Designing a nanobody against an archaeal HypC/HybG/HupF chaperone

A tyrosine on one of the target's helices meets three residues of the starting nanobody at once, offering both an aromatic face for packing and a hydroxyl for hydrogen bonding. The target is a HypC/HybG/HupF family hydrogenase formation chaperone from a Candidatus Bathyarchaeota archaeon. All structures and effects of sequence changes described here are inferred by computation, not measured.

Target sequence: MCWGVPARVLKLEKFKALVDFGGGIEREVLVAVEDLKVGDYVIVHAGIAISKIDKEEALKVLEAYMDMTIQLAREDGLNEEDVKQYYRELMSEISGGINHE

Starting nanobody: EVQLVESGGGLVRAGGSLRLSCAASLRSRLFQLITFGWFRQDPGKEREFVAAIIALIDDTSYPDSVKGRFTISKDNARNAVYLQMNNLKPEDTAVYYCAVSLGPVPREDGFQYWGQGTQVTVSS

Predicted complex (target, then binder):
Amino acid sequence: MCWGVPARVLKLEKFKALVDFGGGIEREVLVAVEDLKVGDYVIVHAGIAISKIDKEEALKVLEAYMDMTIQLAREDGLNEEDVKQYYRELMSEISGGINHE
Amino acid sequence: EVQLVESGGGLVRAGGSLRLSCAASLRSRLFQLITFGWFRQDPGKEREFVAAIIALIDDTSYPDSVKGRFTISKDNARNAVYLQMNNLKPEDTAVYYCAVSLGPVPREDGFQYWGQGTQVTVSS
């Protein structure tokens, strides 16, 4: 199981970064990785950037979350297309596609 | 469809506190993969964001207007989300809505499921 949410680094300071989760949701997080640069992707958990990943890895994490959510949504009788649409837009935004802000 | 039922609204004097609850008709495993929000709306005005929690990482967010006074939280065992509102002011008067987004981030237009709302009235 992936233990956090992918985000893209927008700004950096010595010990902190401003990251974008997609959809215009920006958060200040503590940095616990070395050699982080603006534009890098990270995994965020508990207000901390705990891992550096590339874009392909970030999209794979989101796809795994989507698949788990679809499985659970079927059990609750929810429309899985609503889940797919949500993730399609989020994955587009984090990969630098169409912005929805 | 996700069914969301708010409760806990009412009349309170300025400076008082209320705790709003939102019960979600979801199994507890799905409850942990989605994002919850609280919004409020006065008649004739646009809906205002009040609080959100990303359940997967317990990340919370608030606008400056309520930061330090309002706290969003969740109870996985009860499939419920709460809004603790302290030091209430007359301008907090509104209908408060619970909302859900089907993923790990509260997208601006990504809240797809909404409750019917609960009235909060703060008197001088």

Residues are numbered sequentially along each chain, not by an antibody scheme. That tyrosine, target Y86, lies under CDR3. CDR1 meets the target's helical M68, L72, E75 and D76, while CDR2 reaches its strand residues V5, F21 and R27. Each round alters the baseline, the best design so far, which stays in place unless a variant beats it.

Round 1. Swapping I to V at position 57 and R to K at position 107 is predicted to be neutral. In CDR2, the shorter valine keeps target G4 and V5 but trades F21 for H45. In CDR3, lysine retains the salt bridges to target E89 and E93, suggesting that either positive side chain can serve.

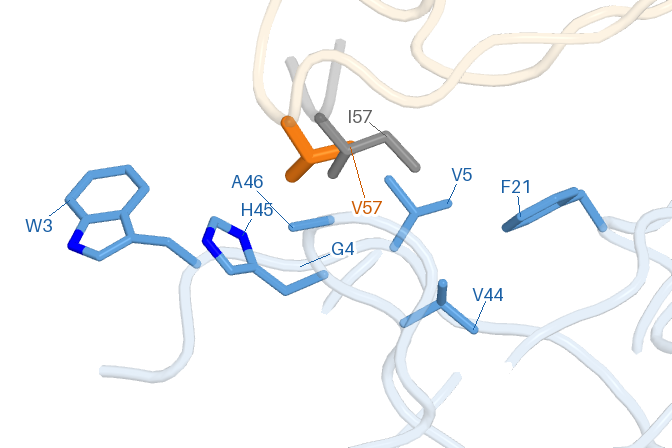
I to V at position 57 near target G4, V5, F21 and H45, with the old side chain gray, the new one orange and target residues blue. Only one of the repeated predictions is pictured each time, with dashes for its possible hydrogen bonds; the text follows the consensus of the predictions, so the two can differ.

Round 2. With L to K at position 26 and I to L at position 57, the modelled interaction gets weaker. The CDR1 leucine only grazes target D76 and L78, and lysine finds no lasting partner. L57 holds target V5 and F21 but loses G4. Binder R27 also loses its backbone hydrogen bond to target D76, though either swap could be responsible for the decline.

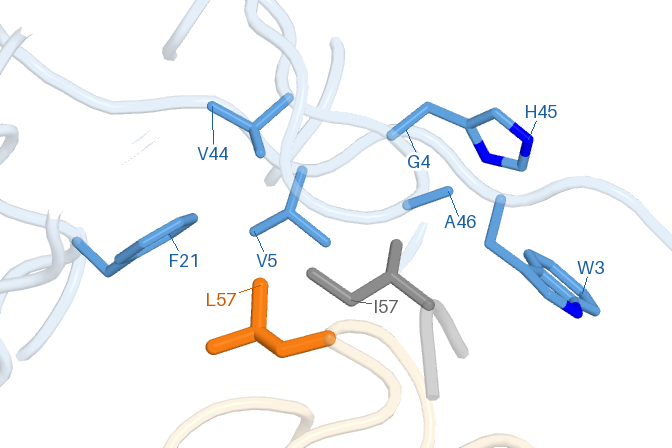
I to L at position 57, with target G4, V5 and F21.

Round 3. R to F at position 29, in CDR1, makes no appreciable difference in silico. The ring keeps arginine's contact with target L72 and adds W3 and M68, while binder I57 loses target G4. Wider nonpolar contact does not by itself bring a predicted gain.

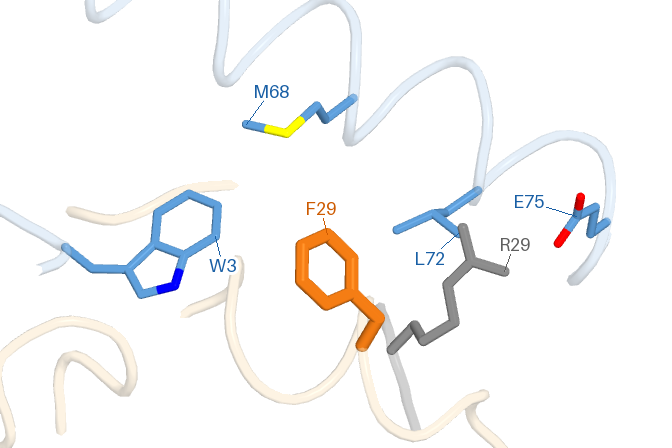
R to F at position 29, with target W3, M68 and L72.

Round 4. The pair D to Q at position 59 and V to Q at position 105 leaves the modelled interaction about level. CDR2's Q59 gives up a salt bridge to target R27 and packs against that residue and F21 instead. CDR3's Q105 loses target I25 but hydrogen-bonds to the backbone of target P6 and F21. Gains and losses may cancel.

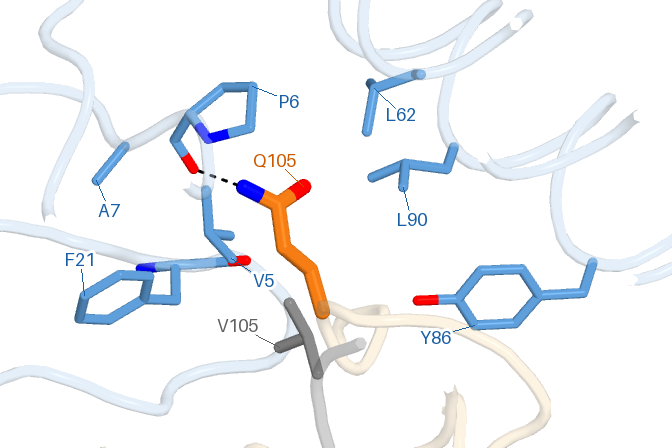
V to Q at position 105, with target V5, P6, F21, Y86 and L90.

Round 5. Changing L to Y at position 26 and L to R at position 56 is predicted to be neutral. Y26 settles against target L78. In CDR2, the long arginine keeps target Y65 and also reaches W3 and V5, but these additions earn nothing overall.

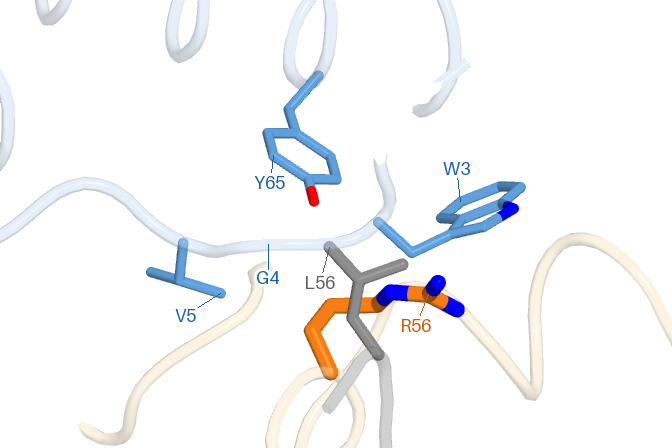
L to R at position 56, with target W3, V5 and Y65.

Round 6. A variant with G to V at position 103 and P to V at position 106 outperforms the baseline in silico and replaces it. Both swaps lie in CDR3. Glycine hardly reaches target Y86 and Y87, whereas valine packs against both rings. V106 has less contact with target I25 than proline did, but binder E108 now meets that residue. Filling the space beside the tyrosines is a plausible cause, although the swaps are not tested separately.

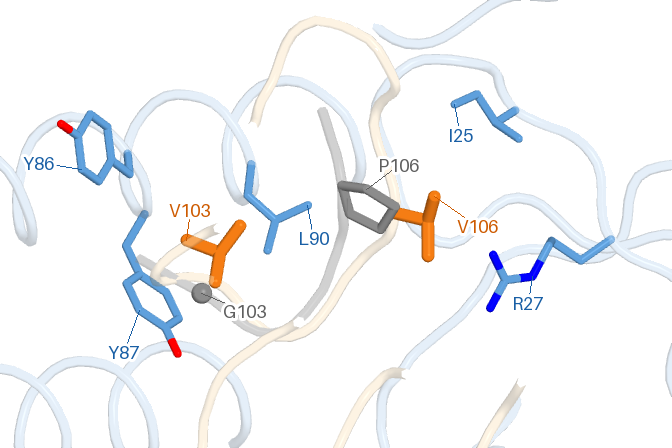
G to V at position 103 and P to V at position 106, with target I25, Y86 and Y87.

Round 7. After L to Y at position 33, the modelled interaction is essentially unchanged. Both side chains cover target M68 and L72, and binder S28 gains a hydrogen bond to the L72 backbone. This CDR1 position appears to accept a ring without needing one.

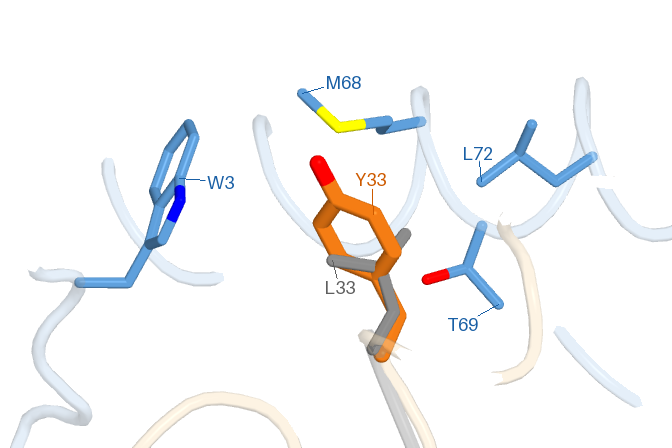
L to Y at position 33, with target M68 and L72.

Round 8. Combining I to L at position 57 with G to D at position 110 is predicted to be beneficial, and both swaps enter the baseline. The pose shifts. In the outgoing baseline, I57 touches target G4, V5, V44 and H45 and forms a backbone hydrogen bond with A46; L57 rests on V5 and F21. In CDR3, position 110 has no stable contact either way, but V103 trades target Y87 for V83 and Q112 gains a hydrogen bond to target D82. The same leucine belongs to the weaker variant of round 2, so the gain may depend on D110 or on the reshaped CDR3.

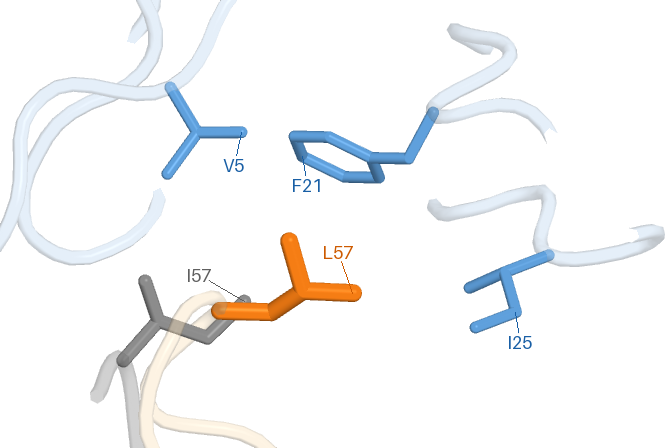
I to L at position 57, with target V5, F21 and I25 and the old binder laid onto the new pose.

Round 9. The design carrying V to L at position 105 and Y to F at position 113 underperforms in silico. Leucine adds target G23 and I25 to valine's contact with Y86. F113, also in CDR3, still covers target L78 but lacks the hydroxyl that bonds to the backbone of N79. That lost bond, or extra bulk at 105, could explain the setback.

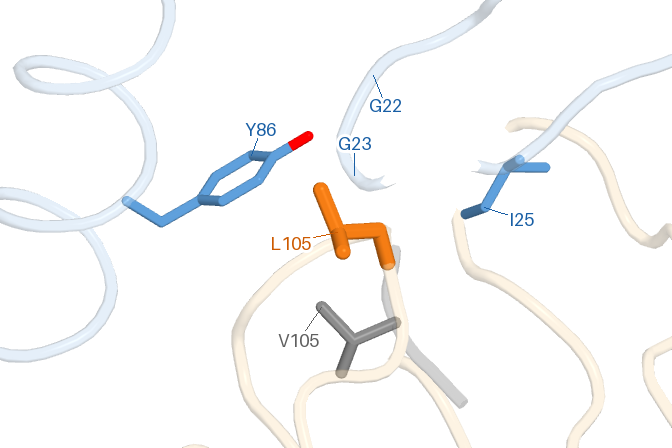
V to L at position 105, with target G23, I25 and Y86.

Round 10. Swapping L to I at position 56 and P to T at position 104 makes the modelled interaction weaker. Isoleucine keeps the same target partners, W3, V5 and Y65. Threonine replaces proline's packing on target Y86 with a hydrogen bond, and binder V103 loses target V83. Proline's rigid ring may help hold CDR3 against the helix.

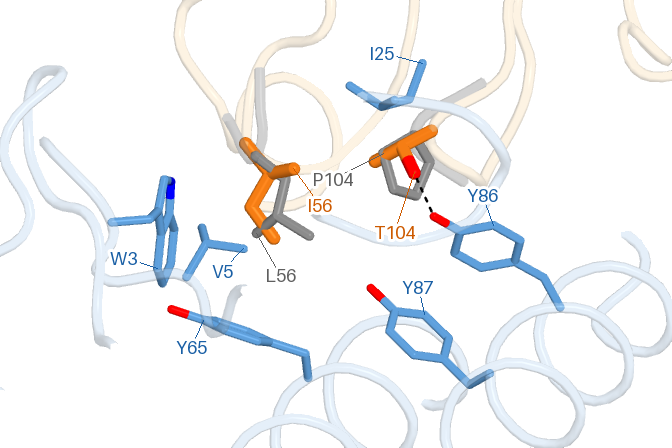
L to I at position 56 and P to T at position 104, with target W3, V5, Y65 and Y86.

Round 11. R to K at position 27, together with L to F at position 57, is predicted to be deleterious. Lysine keeps the backbone hydrogen bond to target D76 but loses arginine's salt bridge to it, along with packing on E75 and D76. F57 adds target I25 to V5 and F21. Charge alone may be insufficient at binder position 27, where arginine offers more reach and more hydrogen-bond donors, though the phenylalanine could also contribute.

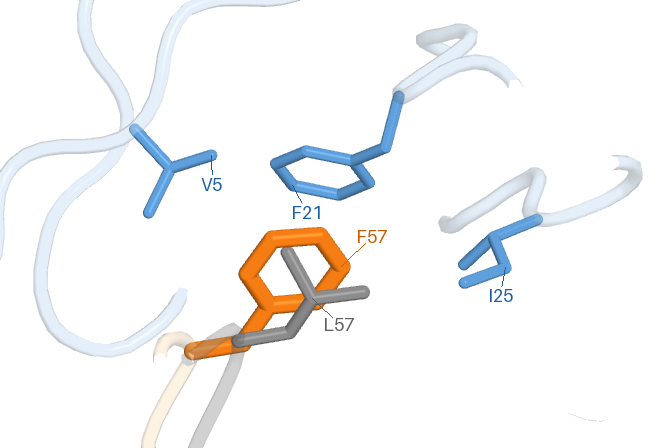
L to F at position 57, with target V5, F21 and I25.

Round 12. With L to F at position 102 and Q to M at position 112, the design performs much like the baseline in silico. F102 adds target T69 to L78 and V83 beneath CDR3. Methionine reaches target Y86 but cannot keep glutamine's hydrogen bond to D82, so new packing may merely offset a polar loss.

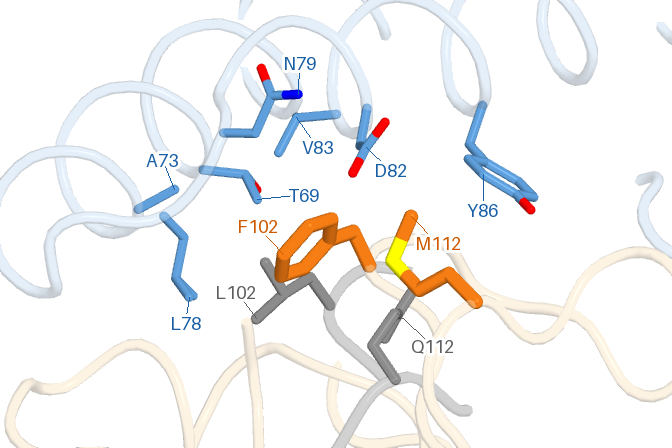
L to F at position 102 and Q to M at position 112, with target T69, L78, D82, V83 and Y86.

Round 13. Under Q to V at position 32 and P to N at position 104, the modelled interaction gets far weaker. Either residue at CDR1 position 32 only brushes target W3. N104 makes a backbone hydrogen bond to target Y86 but loses proline's packing, and binder V103 again leaves target V83. The repeat of round 10's pattern points toward the missing proline, without isolating it.

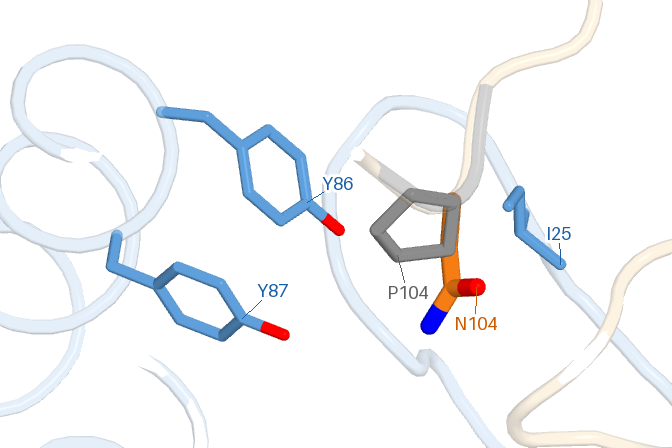
P to N at position 104, with target I25, Y86 and Y87.

Round 14. Q to N at position 32 is predicted to be neutral. The shorter amide loses the faint touch on target W3, and binder L30 loses target D76. Glutamine itself seems dispensable here, although this does not show that valine is harmless.

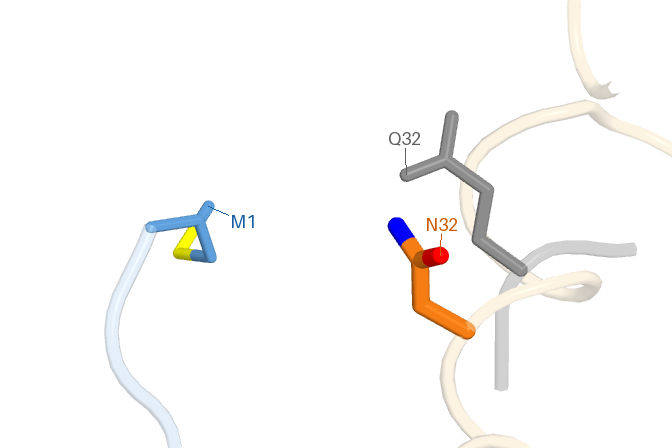
Q to N at position 32, with target M1.

Round 15. A variant bearing R to L at position 27 and A to W at position 55 underperforms by a wide margin in silico. Leucine loses all of arginine's contacts with target E75 and D76. In CDR2, alanine scarcely meets target W3, tryptophan finds no consistent partner, and the pose shifts. As in round 11, losing the arginine is a likely cost, but the bulky tryptophan may also disturb the loop.

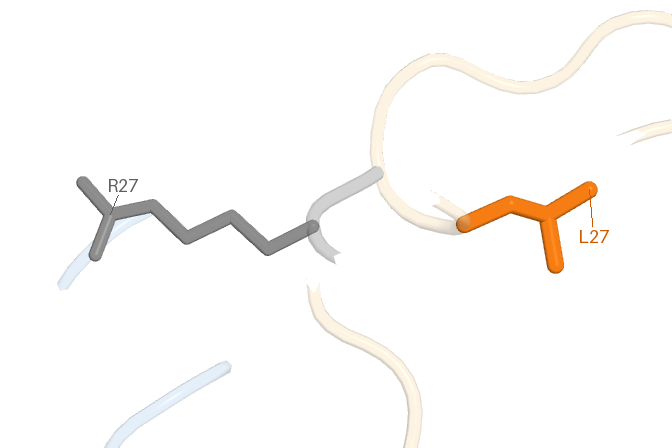
R to L at position 27, with the old binder laid onto the new pose and no target residue close enough to draw.

Round 16. With V to S at position 105 and Q to N at position 112, the modelled interaction gets stronger, and this design becomes the baseline. Serine leaves target Y86, packs on G23 and hydrogen-bonds to its backbone. N112 preserves the packing and hydrogen bond with target D82. A glycine-rich loop leaves its backbone accessible, which may suit a small hydroxyl, although the two swaps share the credit.

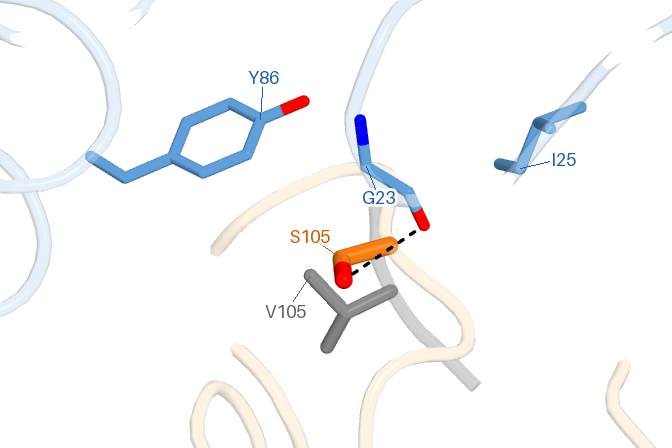
V to S at position 105, with target G23, I25 and Y86.

Round 17. S to E at position 61, in CDR2, neither helps nor hurts appreciably in silico. Glutamate turns a marginal contact with target R27 into a salt bridge. The cost of taking charged groups out of water may cancel the attraction.

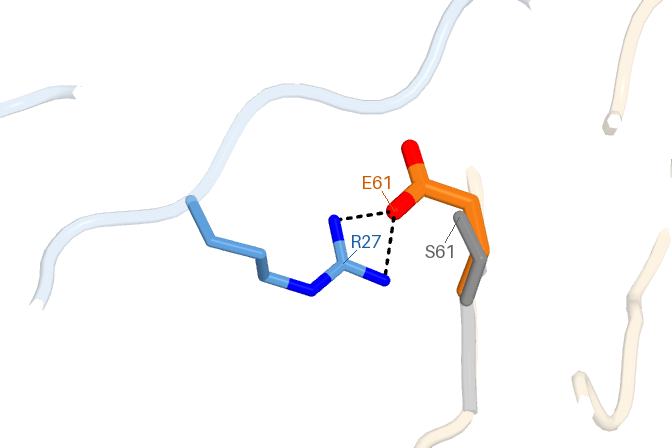
S to E at position 61, with target R27.

Round 18. I to A at position 34 is predicted to be beneficial and is carried forward. Neither side chain has a persistent target contact, while the neighboring binder L33 trades target W3 for M68. A smaller residue may let CDR1 settle differently, but the contacts do not clearly explain the gain.

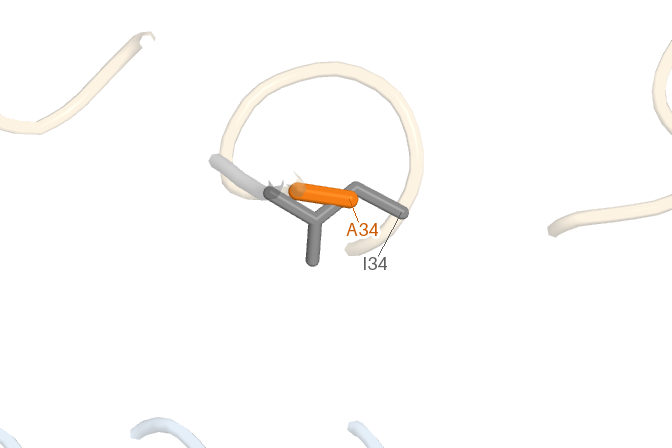
I to A at position 34, with no target residue close enough to draw.

The design from round 18 is the best overall, far outperforming the start in silico with a confidently predicted interface. It differs from the start by A34, L57, V103, S105, V106, D110 and N112.

Final nanobody: EVQLVESGGGLVRAGGSLRLSCAASLRSRLFQLATFGWFRQDPGKEREFVAAIIALLDDTSYPDSVKGRFTISKDNARNAVYLQMNNLKPEDTAVYYCAVSLVPSVREDDFNYWGQGTQVTVSS

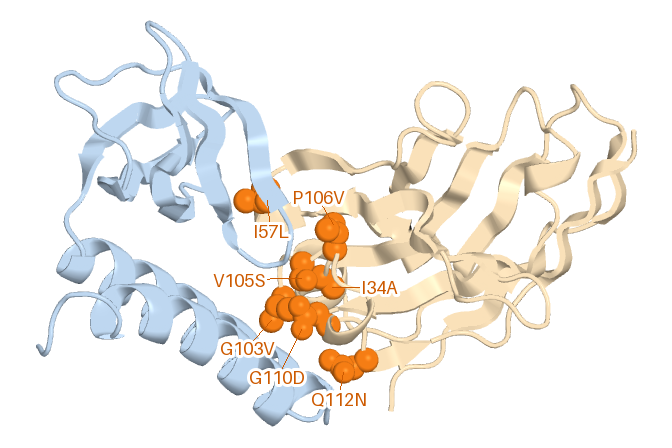
The final complex, with the target pale blue, the binder pale orange and side chains that differ from the start as orange spheres.

The predictions favor a CDR3 that covers the target's L78, V83, Y86 and Y87 with nonpolar side chains: leucine at 102, valine at 103 and proline at 104. Polar groups suit the borders, with serine at 105 for the target G23 backbone, an amide at 112 for target D82 and a positive charge at 107 for target E89. In CDR1, they favor arginine at 27 against target E75 and D76, nonpolar cover of target M68 and L72 from L30 and L33, and a small residue at 34. In CDR2, leucine at 57 fits the target's V5, F21 and I25.

The predictions argue against replacing binder R27 or P104, and more tentatively against removing the Y113 hydroxyl, although each warning rests on paired swaps. Larger rings at binder positions 29, 33 and 102, or an extra salt bridge from 61, bring no predicted advantage.